# Designing an antibody against a ribosomal eL8/eL30/eS12/Gadd45 domain protein

The target is a ribosomal protein eL8/eL30/eS12/Gadd45 domain-containing protein from Mycoplasmatota.

Target sequence, possibly a single domain: MKNKENILNVLGLSYRARKLVTGYDPVLRVLRANKVDLVFIASDASDRTKDTFSKKCFFYNVPVNYSFNCDELSNSLGKKLVKIVAVCDKGFYSVINKLIEVN

Starting antibody Fv, numbered sequentially along each chain: VH: EVQLQQSGPELEKPGASVKISCMASGYTFTLSLMNWVKQSNGKSLEWIGNILTGSGRIRYNQKFKDKATLTVDKSSSTAYMQLKSLTSEDSAVYYCARYIFDEETDDADVYWGQGTSVTVSS VL: DIVMTQSPATLSVTPGDRVSLSCRASQSILSFLHWYQQKSHESPRLLIKYATESVIPSRFSGSGSGSDFTLSINSVEPEDVGVYYCQNLWETPYTFGSGTKLEIK

Here is the predicted structure of the unmutated complex.
């Protein structure tokens, strides 16, 4: 529980530092450019979205986290209807990944 | 037609290293995810890791991160796996398995090499 | 690590039988599972991708999602003898099951 809130806080910091990309097409673009270290897909995204985007992340060898719903992701970034988030910075990824592994 | 040709059998002593090659043909080499798999006693399959042939992005099974090193050579369309500090537990057949993915259709295929036998004598 | 449990370990059948092979994941993997066939002295071959998608139209079909998966052979032929493996594609390590050996009586 504590680590979930901490992960969301780091996502918020990453977003303000312009190290996050959000949305289906923008994330796919950076994924193809091999600029992504981690993807979050909202747990309540449609089965089609989860299936399709997870297959793409698998091919590009990028890990995916499904632990957060749309509201949690959206609120952490101060946005609405955020279902897909890419972390595009190794420093922020390292911090987030340590929090995920402890949790 | 996609084909994978692996290097031949290896017989080594404990403590040695081997480098197994996997040469690919019949599809654009840089558009694939090359996986490596260990098969022990003709049955047990273990995923070792993979490398995205275009970017060189690698993921390892933590069990093998200090044992195996994955590389690619784009000019020869060849993927490599080096195994170091060999022990008798490393005796197995090693496969490369090429994952090909069509971004537009989400269609995927997997092609396997013929396998490379590694025997570590005691 | 995700554990893939296959059952039975060995299945002895008569040609023409309809058979089912089980694979269970220790956690949900959605549909991120491949099925492979390995005949004696051969490399594995992809049969079913993503739990349900047959590579070629054949007697083989896959079903299930989440944590329980089934490979079905609607009419077994002698050429189907071999070992059948499932593989998790959801998260690393991309683990395999221990296999089901299919034999003809």
């Amino acid at each position: 529980m504590k680590n979930k809130e901490n992960i969301l806080n780091v996502l918020g910091l990453s977003y303000r530092a312009r190290k996050l990309v959000t949305g289906y097409d923008p994330v796919l673009r950076v994924l193809r450019a091999n600029k992504v270290d981690l993807v979050f897909i909202a747990s309540d995204a449609s089965d089609r979205t989860k299936d399709t985007f997870s297959k793409k992340c698998f091919f590009y060898n990028v890990p995916v986290n499904y632990s957060f719903n749309c509201d949690e992701l959206s609120n952490s970034l101060g946005k609405k209807l955020v279902k897909i988030v890419a972390v595009c910075d190794k420093g922020f990824y390292s911090v987030i990944n340590k929090l995920i592994e402890v949790n | 037609e996609v084909q994978l040709q692996q290097s031949g059998p290896e017989l080594e002593k404990p403590g040695a290293s081997v480098k197994i090659s996997c040469m690919a043909s019949g599809y654009t080499f840089t558009l694939s995810l090359m996986n490596w798999v260990k098969q022990s006693n003709g049955k047990s399959l273990e995923w070792i890791g993979n490398i995205l042939t275009g970017s060189g992005r690698i993921r390892y099974n933590q069990k093998f991160k200090d044992k195996a090193t994955l590389t690619v050579d784009k000019s020869s369309s060849t993927a490599y796996m080096q195994l170091k500090s060999l022990t008798s537990e490393d005796s197995a057949v090693y496969y490369c398995a090429r994952y090909i993915f069509d971004e537009e259709t989400d269609d995927a295929d997997v092609y396997w090499g013929q396998g490379t036998s590694v025997t570590v004598s005691s | 690590d995700i554990v893939m449990t296959q059952s039975p370990a060995t299945l002895s059948v008569t040609p023409g039988d309809r058979v089912s092979l089980s694979c269970r994941a220790s956690q949900s993997i959605l549909s991120f599972l491949h099925w492979y066939q390995q005949k004696s002295h051969e490399s594995p071959r992809l049969l079913i991708k993503y739990a349900t998608e047959s590579v070629i139209p054949s007697r083989f079909s896959g079903s299930g999602s989440g944590s329980d998966f089934t490979l079905s052979i609607n009419s077994v032929e002698p050429e189907d003898v071999g070992v059948y493996y499932c593989q998790n594609l959801w998260e690393t390590p991309y683990t395999f099951g221990s296999g089901t050996k299919l034999e003809i009586k």

All structures and binding effects here are predicted by computation, not measured.

## Step 1

Heavy-chain Leu31 and Ser32 graze target Phe59, and heavy-chain Asn50 hydrogen-bonds to target Asn61. What do Leu31Phe, Ser32Gln and Asn50Tyr do together?

Prediction: Binding is greatly reduced, and no reliable pose emerges. Three larger side chains may crowd the site, but none can be blamed individually.

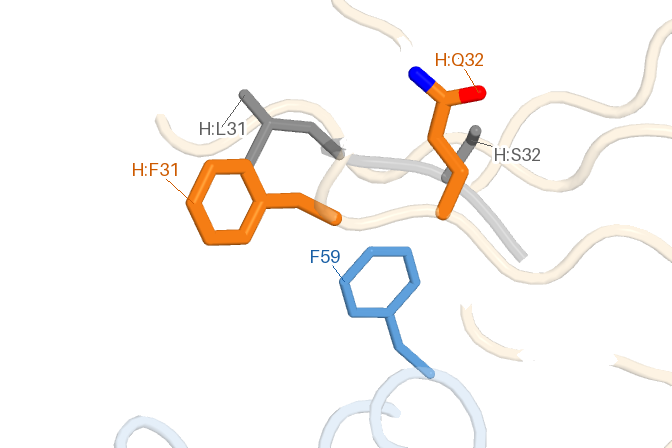
Heavy-chain Leu31Phe and Ser32Gln overlaid on the earlier pose near target Phe59, with old side chains gray, new ones orange and target residues blue. In every panel, a dashed line is a polar contact in that particular model; the text goes by what most predictions agree on, which may be fewer bonds.

## Step 2

Heavy-chain Leu52, in CDR-H2, rests against target Tyr60. How does Leu52Tyr fare?

Prediction: The modelled interface improves, making this the best design so far. Tyrosine reaches both target Phe59 and Tyr60, and the heavy-chain Gly54 backbone hydrogen-bonds to target Asn34. A broad ring probably covers this aromatic patch better than leucine.

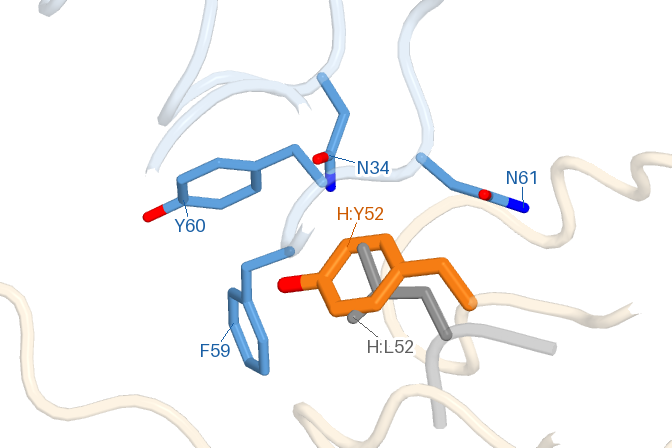
Heavy-chain Leu52Tyr with target Asn34, Phe59, Tyr60 and Asn61.

## Step 3

Light-chain Glu91, in CDR-L3, has no stable target contact. Does removing its charge with Glu91Gln matter?

Prediction: Binding is essentially unchanged, and the mutation is set aside. Glutamine only brushes target Val64 and Tyr66, apparently too lightly to count.

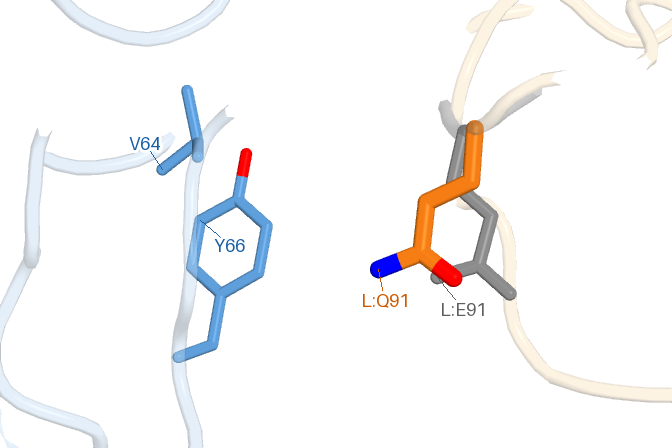
Light-chain Glu91Gln with target Val64 and Tyr66.

## Step 4

In CDR-H3, heavy-chain Phe101 lies against target Lys56 and Phe59, while heavy-chain Ala108 makes no lasting contact. What follows from Phe101Pro with Ala108Val?

Prediction: Binding is improved, and both mutations are kept. Proline meets target Phe58 and Phe59, and valine grazes Phe58. Heavy-chain Glu103 gains contact with Phe59 and a backbone hydrogen bond to Lys56, though the Gly54 bond from step 2 disappears. Proline restricts the backbone and may shape the loop favorably, but valine could also contribute.

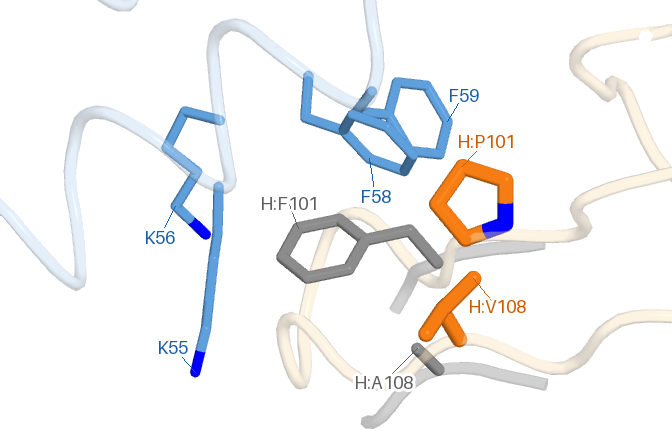
Heavy-chain Phe101Pro and Ala108Val with target Lys55, Lys56, Phe58 and Phe59.

## Step 5

Heavy-chain Ser55 touches Asn34 in a target loop. What does the bulkier Ser55Leu do?

Prediction: The modelled interface is about as good as before, so serine stays. Leucine touches the same residue, and extra hydrocarbon presumably offers little to a polar amide.

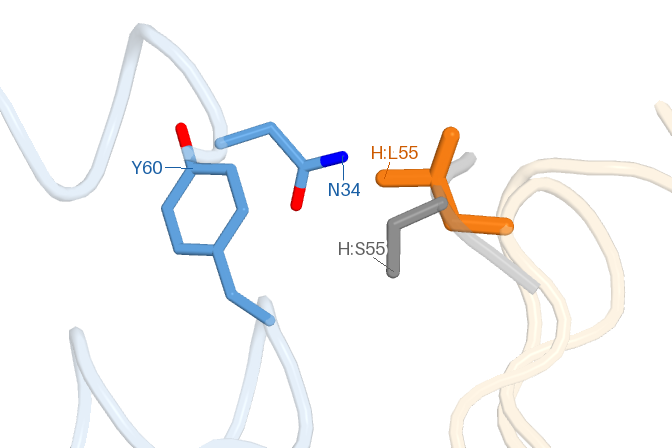
Heavy-chain Ser55Leu with target Asn34 and Tyr60.

## Step 6

Heavy-chain Leu33, in CDR-H1, contacts target Phe58 and Asn61, while heavy-chain Gly54 now has no steady partner. How do Leu33Phe and Gly54Ser fare?

Prediction: The modelled interface deteriorates sharply. Phenylalanine keeps Phe58 but loses Asn61, and serine finds no partner. Heavy-chain Ser55 and Arg57 lose touch with target Asn34 and Val62, respectively, suggesting that either mutation may displace CDR-H2.

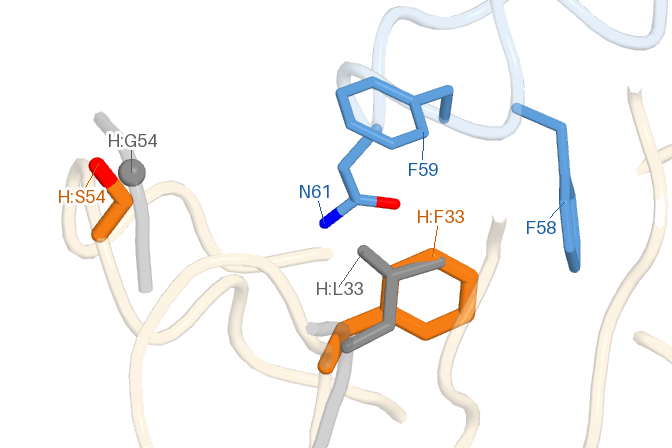
Heavy-chain Leu33Phe and Gly54Ser with target Phe58, Phe59 and Asn61.

## Step 7

Heavy-chain Arg57 hydrogen-bonds to target Val36 and Asn61, pairs with Asp37 and touches Val62, though it sits near the like-charged Lys90. Heavy-chain Leu33 contacts target Phe58 and Asn61, and light-chain Leu30 meets target Lys50. What happens with heavy-chain Leu33Trp and Arg57Asn plus light-chain Leu30Gln?

Prediction: A large loss follows, with no dependable pose. Asparagine lacks arginine's reach and charge, and tryptophan may be too bulky, but these explanations remain guesses.

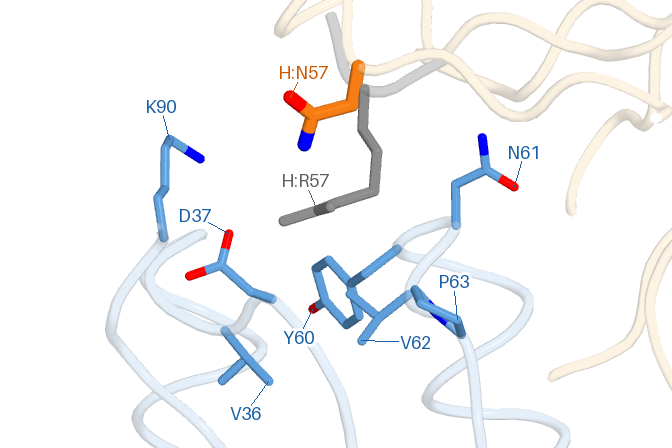
Heavy-chain Arg57Asn overlaid on the earlier pose near target Val36, Asp37, Asn61, Val62 and Lys90.

## Step 8

Heavy-chain Ser55 touches target Asn34, and heavy-chain Tyr99 lies against target Phe58. What comes of Ser55Ile with Tyr99Arg?

Prediction: Binding is strongly reduced. Isoleucine retains Asn34, but arginine hardly reaches Phe58, which heavy-chain Leu33 and Pro101 also release. Since position 55 tolerated leucine, placing a charge in this hydrophobic cluster is the likelier cause, though unproven.

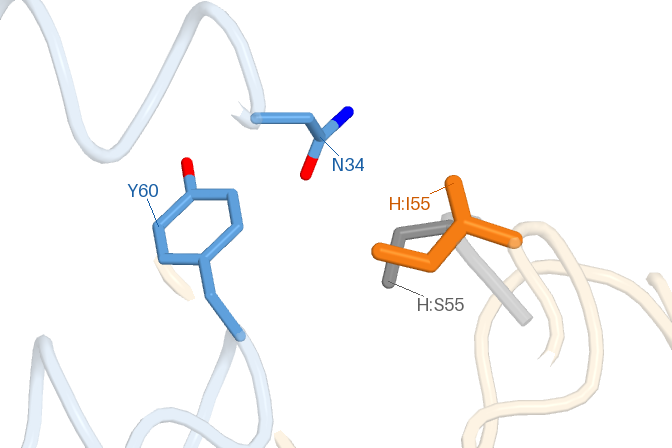
Heavy-chain Ser55Ile with target Asn34 and Tyr60.

## Step 9

Heavy-chain Arg59 lies along target Asn61 and Pro63, and light-chain Tyr50 against target Lys55. What about heavy-chain Arg59Tyr with light-chain Tyr50Met?

Prediction: The pair brings a large loss. The new tyrosine keeps arginine's contacts and hydrogen-bonds to the target Asp37 backbone, but methionine leaves Lys55, and heavy-chain Arg57 loses packing against target Asn61 and Val62. These losses may outweigh the added bond.

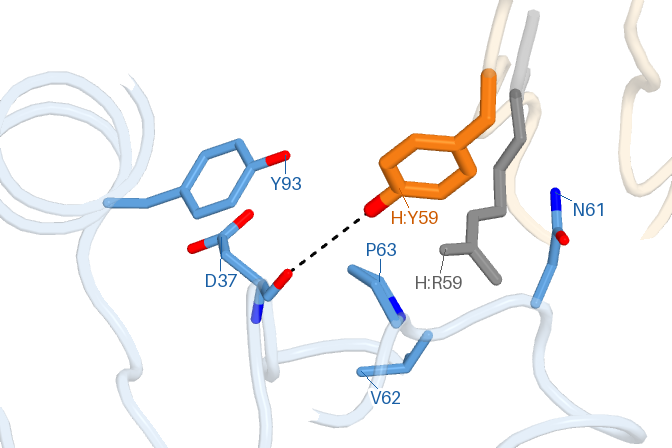
Heavy-chain Arg59Tyr with target Asp37, Asn61, Val62 and Pro63.

## Step 10

Heavy-chain Asp106, in CDR-H3, touches target Lys55 and forms a salt bridge with Lys56. What does lengthening it with Asp106Glu do?

Prediction: Binding is reduced. Glutamate keeps the salt bridge and touches target Thr52 and Lys55, but its charge approaches target Asp51. Repulsion between the acids is a plausible cause.

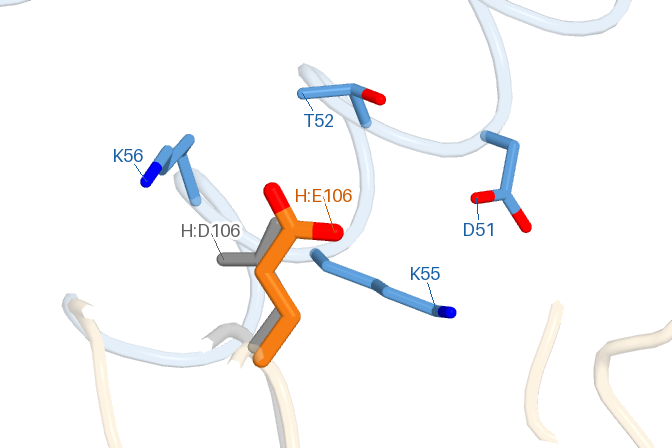
Heavy-chain Asp106Glu with target Asp51, Thr52, Lys55 and Lys56.

## Step 11

Heavy-chain Leu33 contacts target Phe58 and Asn61, while heavy-chain Arg59 covers Asn61 and Pro63. How do Leu33Gln and Arg59Gly fare?

Prediction: The modelled interface deteriorates greatly. Glutamine touches Phe58 and hydrogen-bonds to its backbone but loses Asn61, and glycine contacts nothing. Uncovering the target's Asn61 loop probably costs more than the bond supplies.

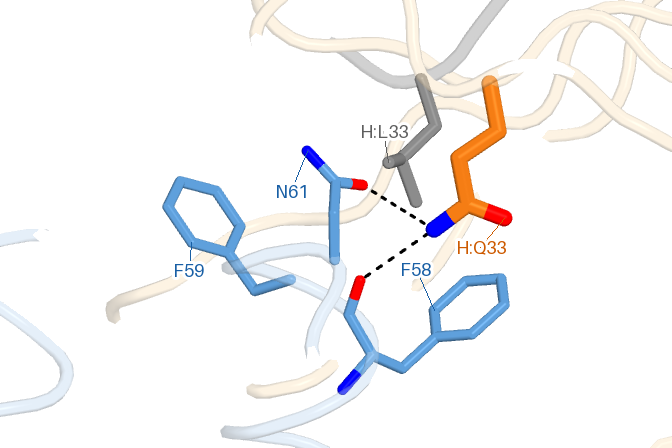
Heavy-chain Leu33Gln with target Phe58, Phe59 and Asn61.

## Step 12

Heavy-chain Thr105 has no stable contact, heavy-chain Asp106 touches target Lys55 and pairs with Lys56, and light-chain Glu91 now grazes target Tyr66. What results from heavy-chain Thr105Arg and Asp106Leu with light-chain Glu91Gln?

Prediction: There is a gain, and all three mutations carry forward. Leucine lies against target Thr52, Lys55 and Lys56, glutamine settles against Tyr66, and arginine has no steady partner. Heavy-chain Glu103 takes over the Lys56 salt bridge. Lysine's hydrocarbon stem offers a nonpolar surface, which leucine may exploit without repelling target Asp51. Glu91Gln made little difference in an earlier design, but credit here remains shared.

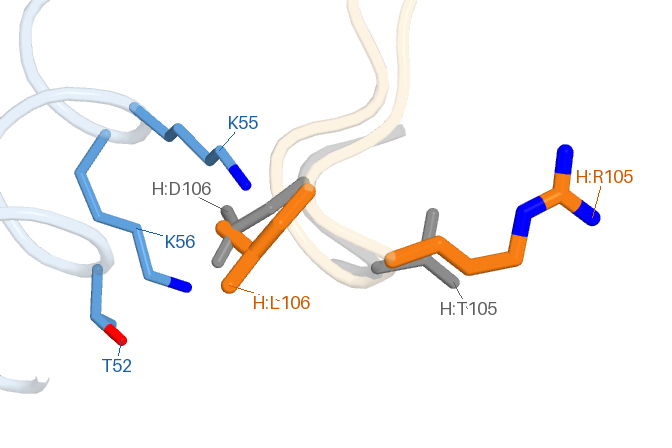
Heavy-chain Asp106Leu and Thr105Arg with target Thr52, Lys55 and Lys56.

## Step 13

Heavy-chain Glu103 forms salt bridges with target Arg32 and Lys56, hydrogen-bonds to Tyr60 and touches Phe59. Light-chain Trp90 contacts target Lys50 and Tyr66. What do heavy-chain Glu103Gln and light-chain Trp90Phe do?

Prediction: Binding falls steeply. Glutamine retains only Phe59, and the smaller ring only Tyr66. A neutral amide cannot form salt bridges, which likely matters, although the two mutations are not separated.

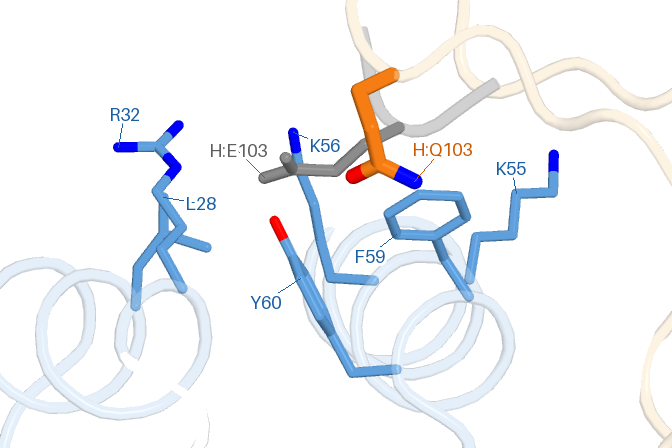
Heavy-chain Glu103Gln with target Arg32, Lys56, Phe59 and Tyr60.

## Step 14

Heavy-chain Asn50 hydrogen-bonds to target Asn61, which heavy-chain Ile51 grazes. Light-chain Phe32 covers target Asp51, Ser54 and Lys55. How do heavy-chain Asn50His and Ile51Leu fare with light-chain Phe32Pro?

Prediction: The loss is large. Histidine preserves the hydrogen bond, but neither leucine nor proline holds a contact. Removing the broad ring from the target helix is a plausible cause, despite a new hydrogen bond from light-chain Ser31 to target Asp51.

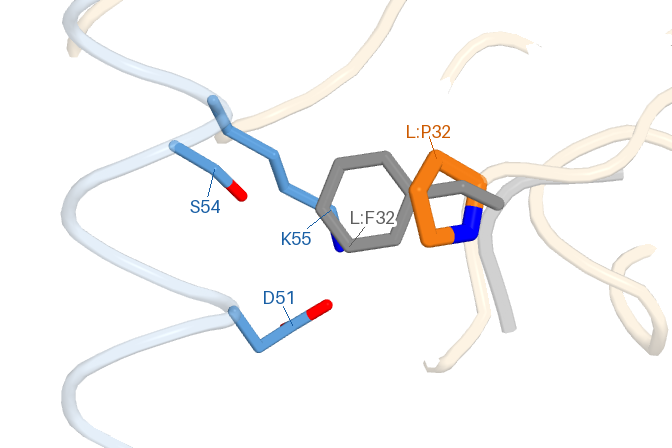
Light-chain Phe32Pro with target Asp51, Ser54 and Lys55.

## Step 15

Heavy-chain Tyr52 contacts target Tyr60 and Asn61, heavy-chain Ser55 touches target Asn34, and heavy-chain Glu103 bridges target Arg32 and Lys56. What follows from Tyr52Phe, Ser55Gln and Glu103His?

Prediction: The modelled interface deteriorates markedly. Phenylalanine keeps only Tyr60, glutamine adds a hydrogen bond to Asn34, and histidine loses steady contact altogether. As in step 13, the missing negative charge is a likely contributor.

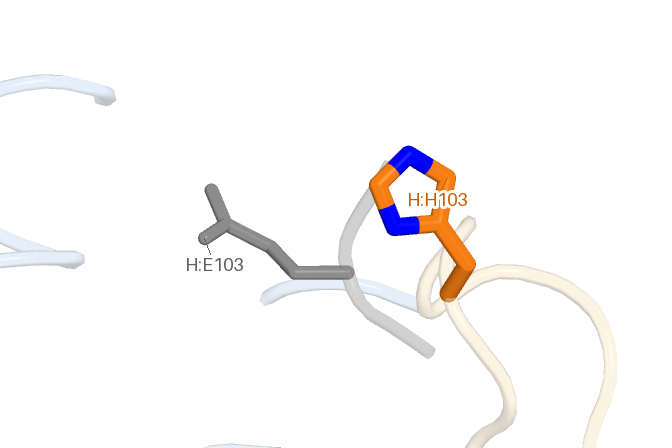
Heavy-chain Glu103His, with the earlier binder overlaid on the new pose and no target residue near enough to draw.

## What the predictions favor

The best design overall comes from step 12. It carries heavy-chain Leu52Tyr, Phe101Pro, Thr105Arg, Asp106Leu and Ala108Val, plus light-chain Glu91Gln. Its predicted binding is greatly improved over the start, and its interface is confidently modelled.

Final sequence: VH: EVQLQQSGPELEKPGASVKISCMASGYTFTLSLMNWVKQSNGKSLEWIGNIYTGSGRIRYNQKFKDKATLTVDKSSSTAYMQLKSLTSEDSAVYYCARYIPDEERLDVDVYWGQGTSVTVSS VL: DIVMTQSPATLSVTPGDRVSLSCRASQSILSFLHWYQQKSHESPRLLIKYATESVIPSRFSGSGSGSDFTLSINSVEPEDVGVYYCQNLWQTPYTFGSGTKLEIK

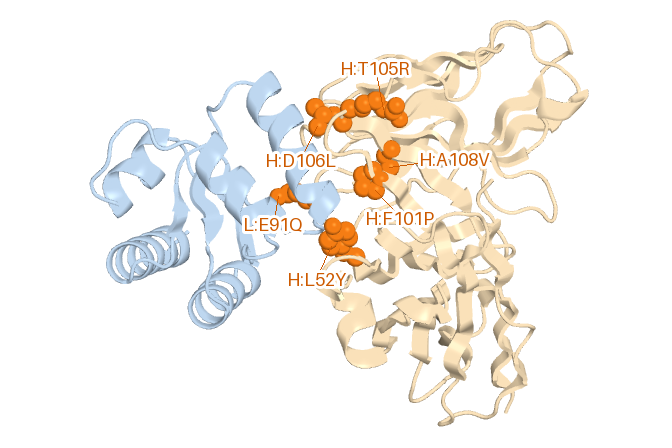
The final complex, with the target pale blue, the binder pale orange and mutated side chains as orange spheres.

The predictions favor nonpolar cover for the target's aromatic patch. Heavy-chain Leu33 and Pro101 and light-chain Leu89 and Tyr94 surround target Phe58, while heavy-chain Tyr52 meets target Tyr60. Along the same helix, light-chain Phe32 and Tyr50 and heavy-chain Leu106 cover target Lys55, and farther off light-chain Trp90 spans target Lys50 and Tyr66.

Polar groups are favored where they have partners: an acid at heavy-chain 103 between target Arg32 and Lys56, and heavy-chain Asn50, Arg57 and Arg59 around target Asn61.

The models argue against extending an acid toward target Asp51. With less certainty, since these mutations came in groups, they also discourage enlarging heavy-chain Leu33, placing a charge beside target Phe58, removing the charge of heavy-chain Glu103, or trading broad packing for an extra hydrogen bond.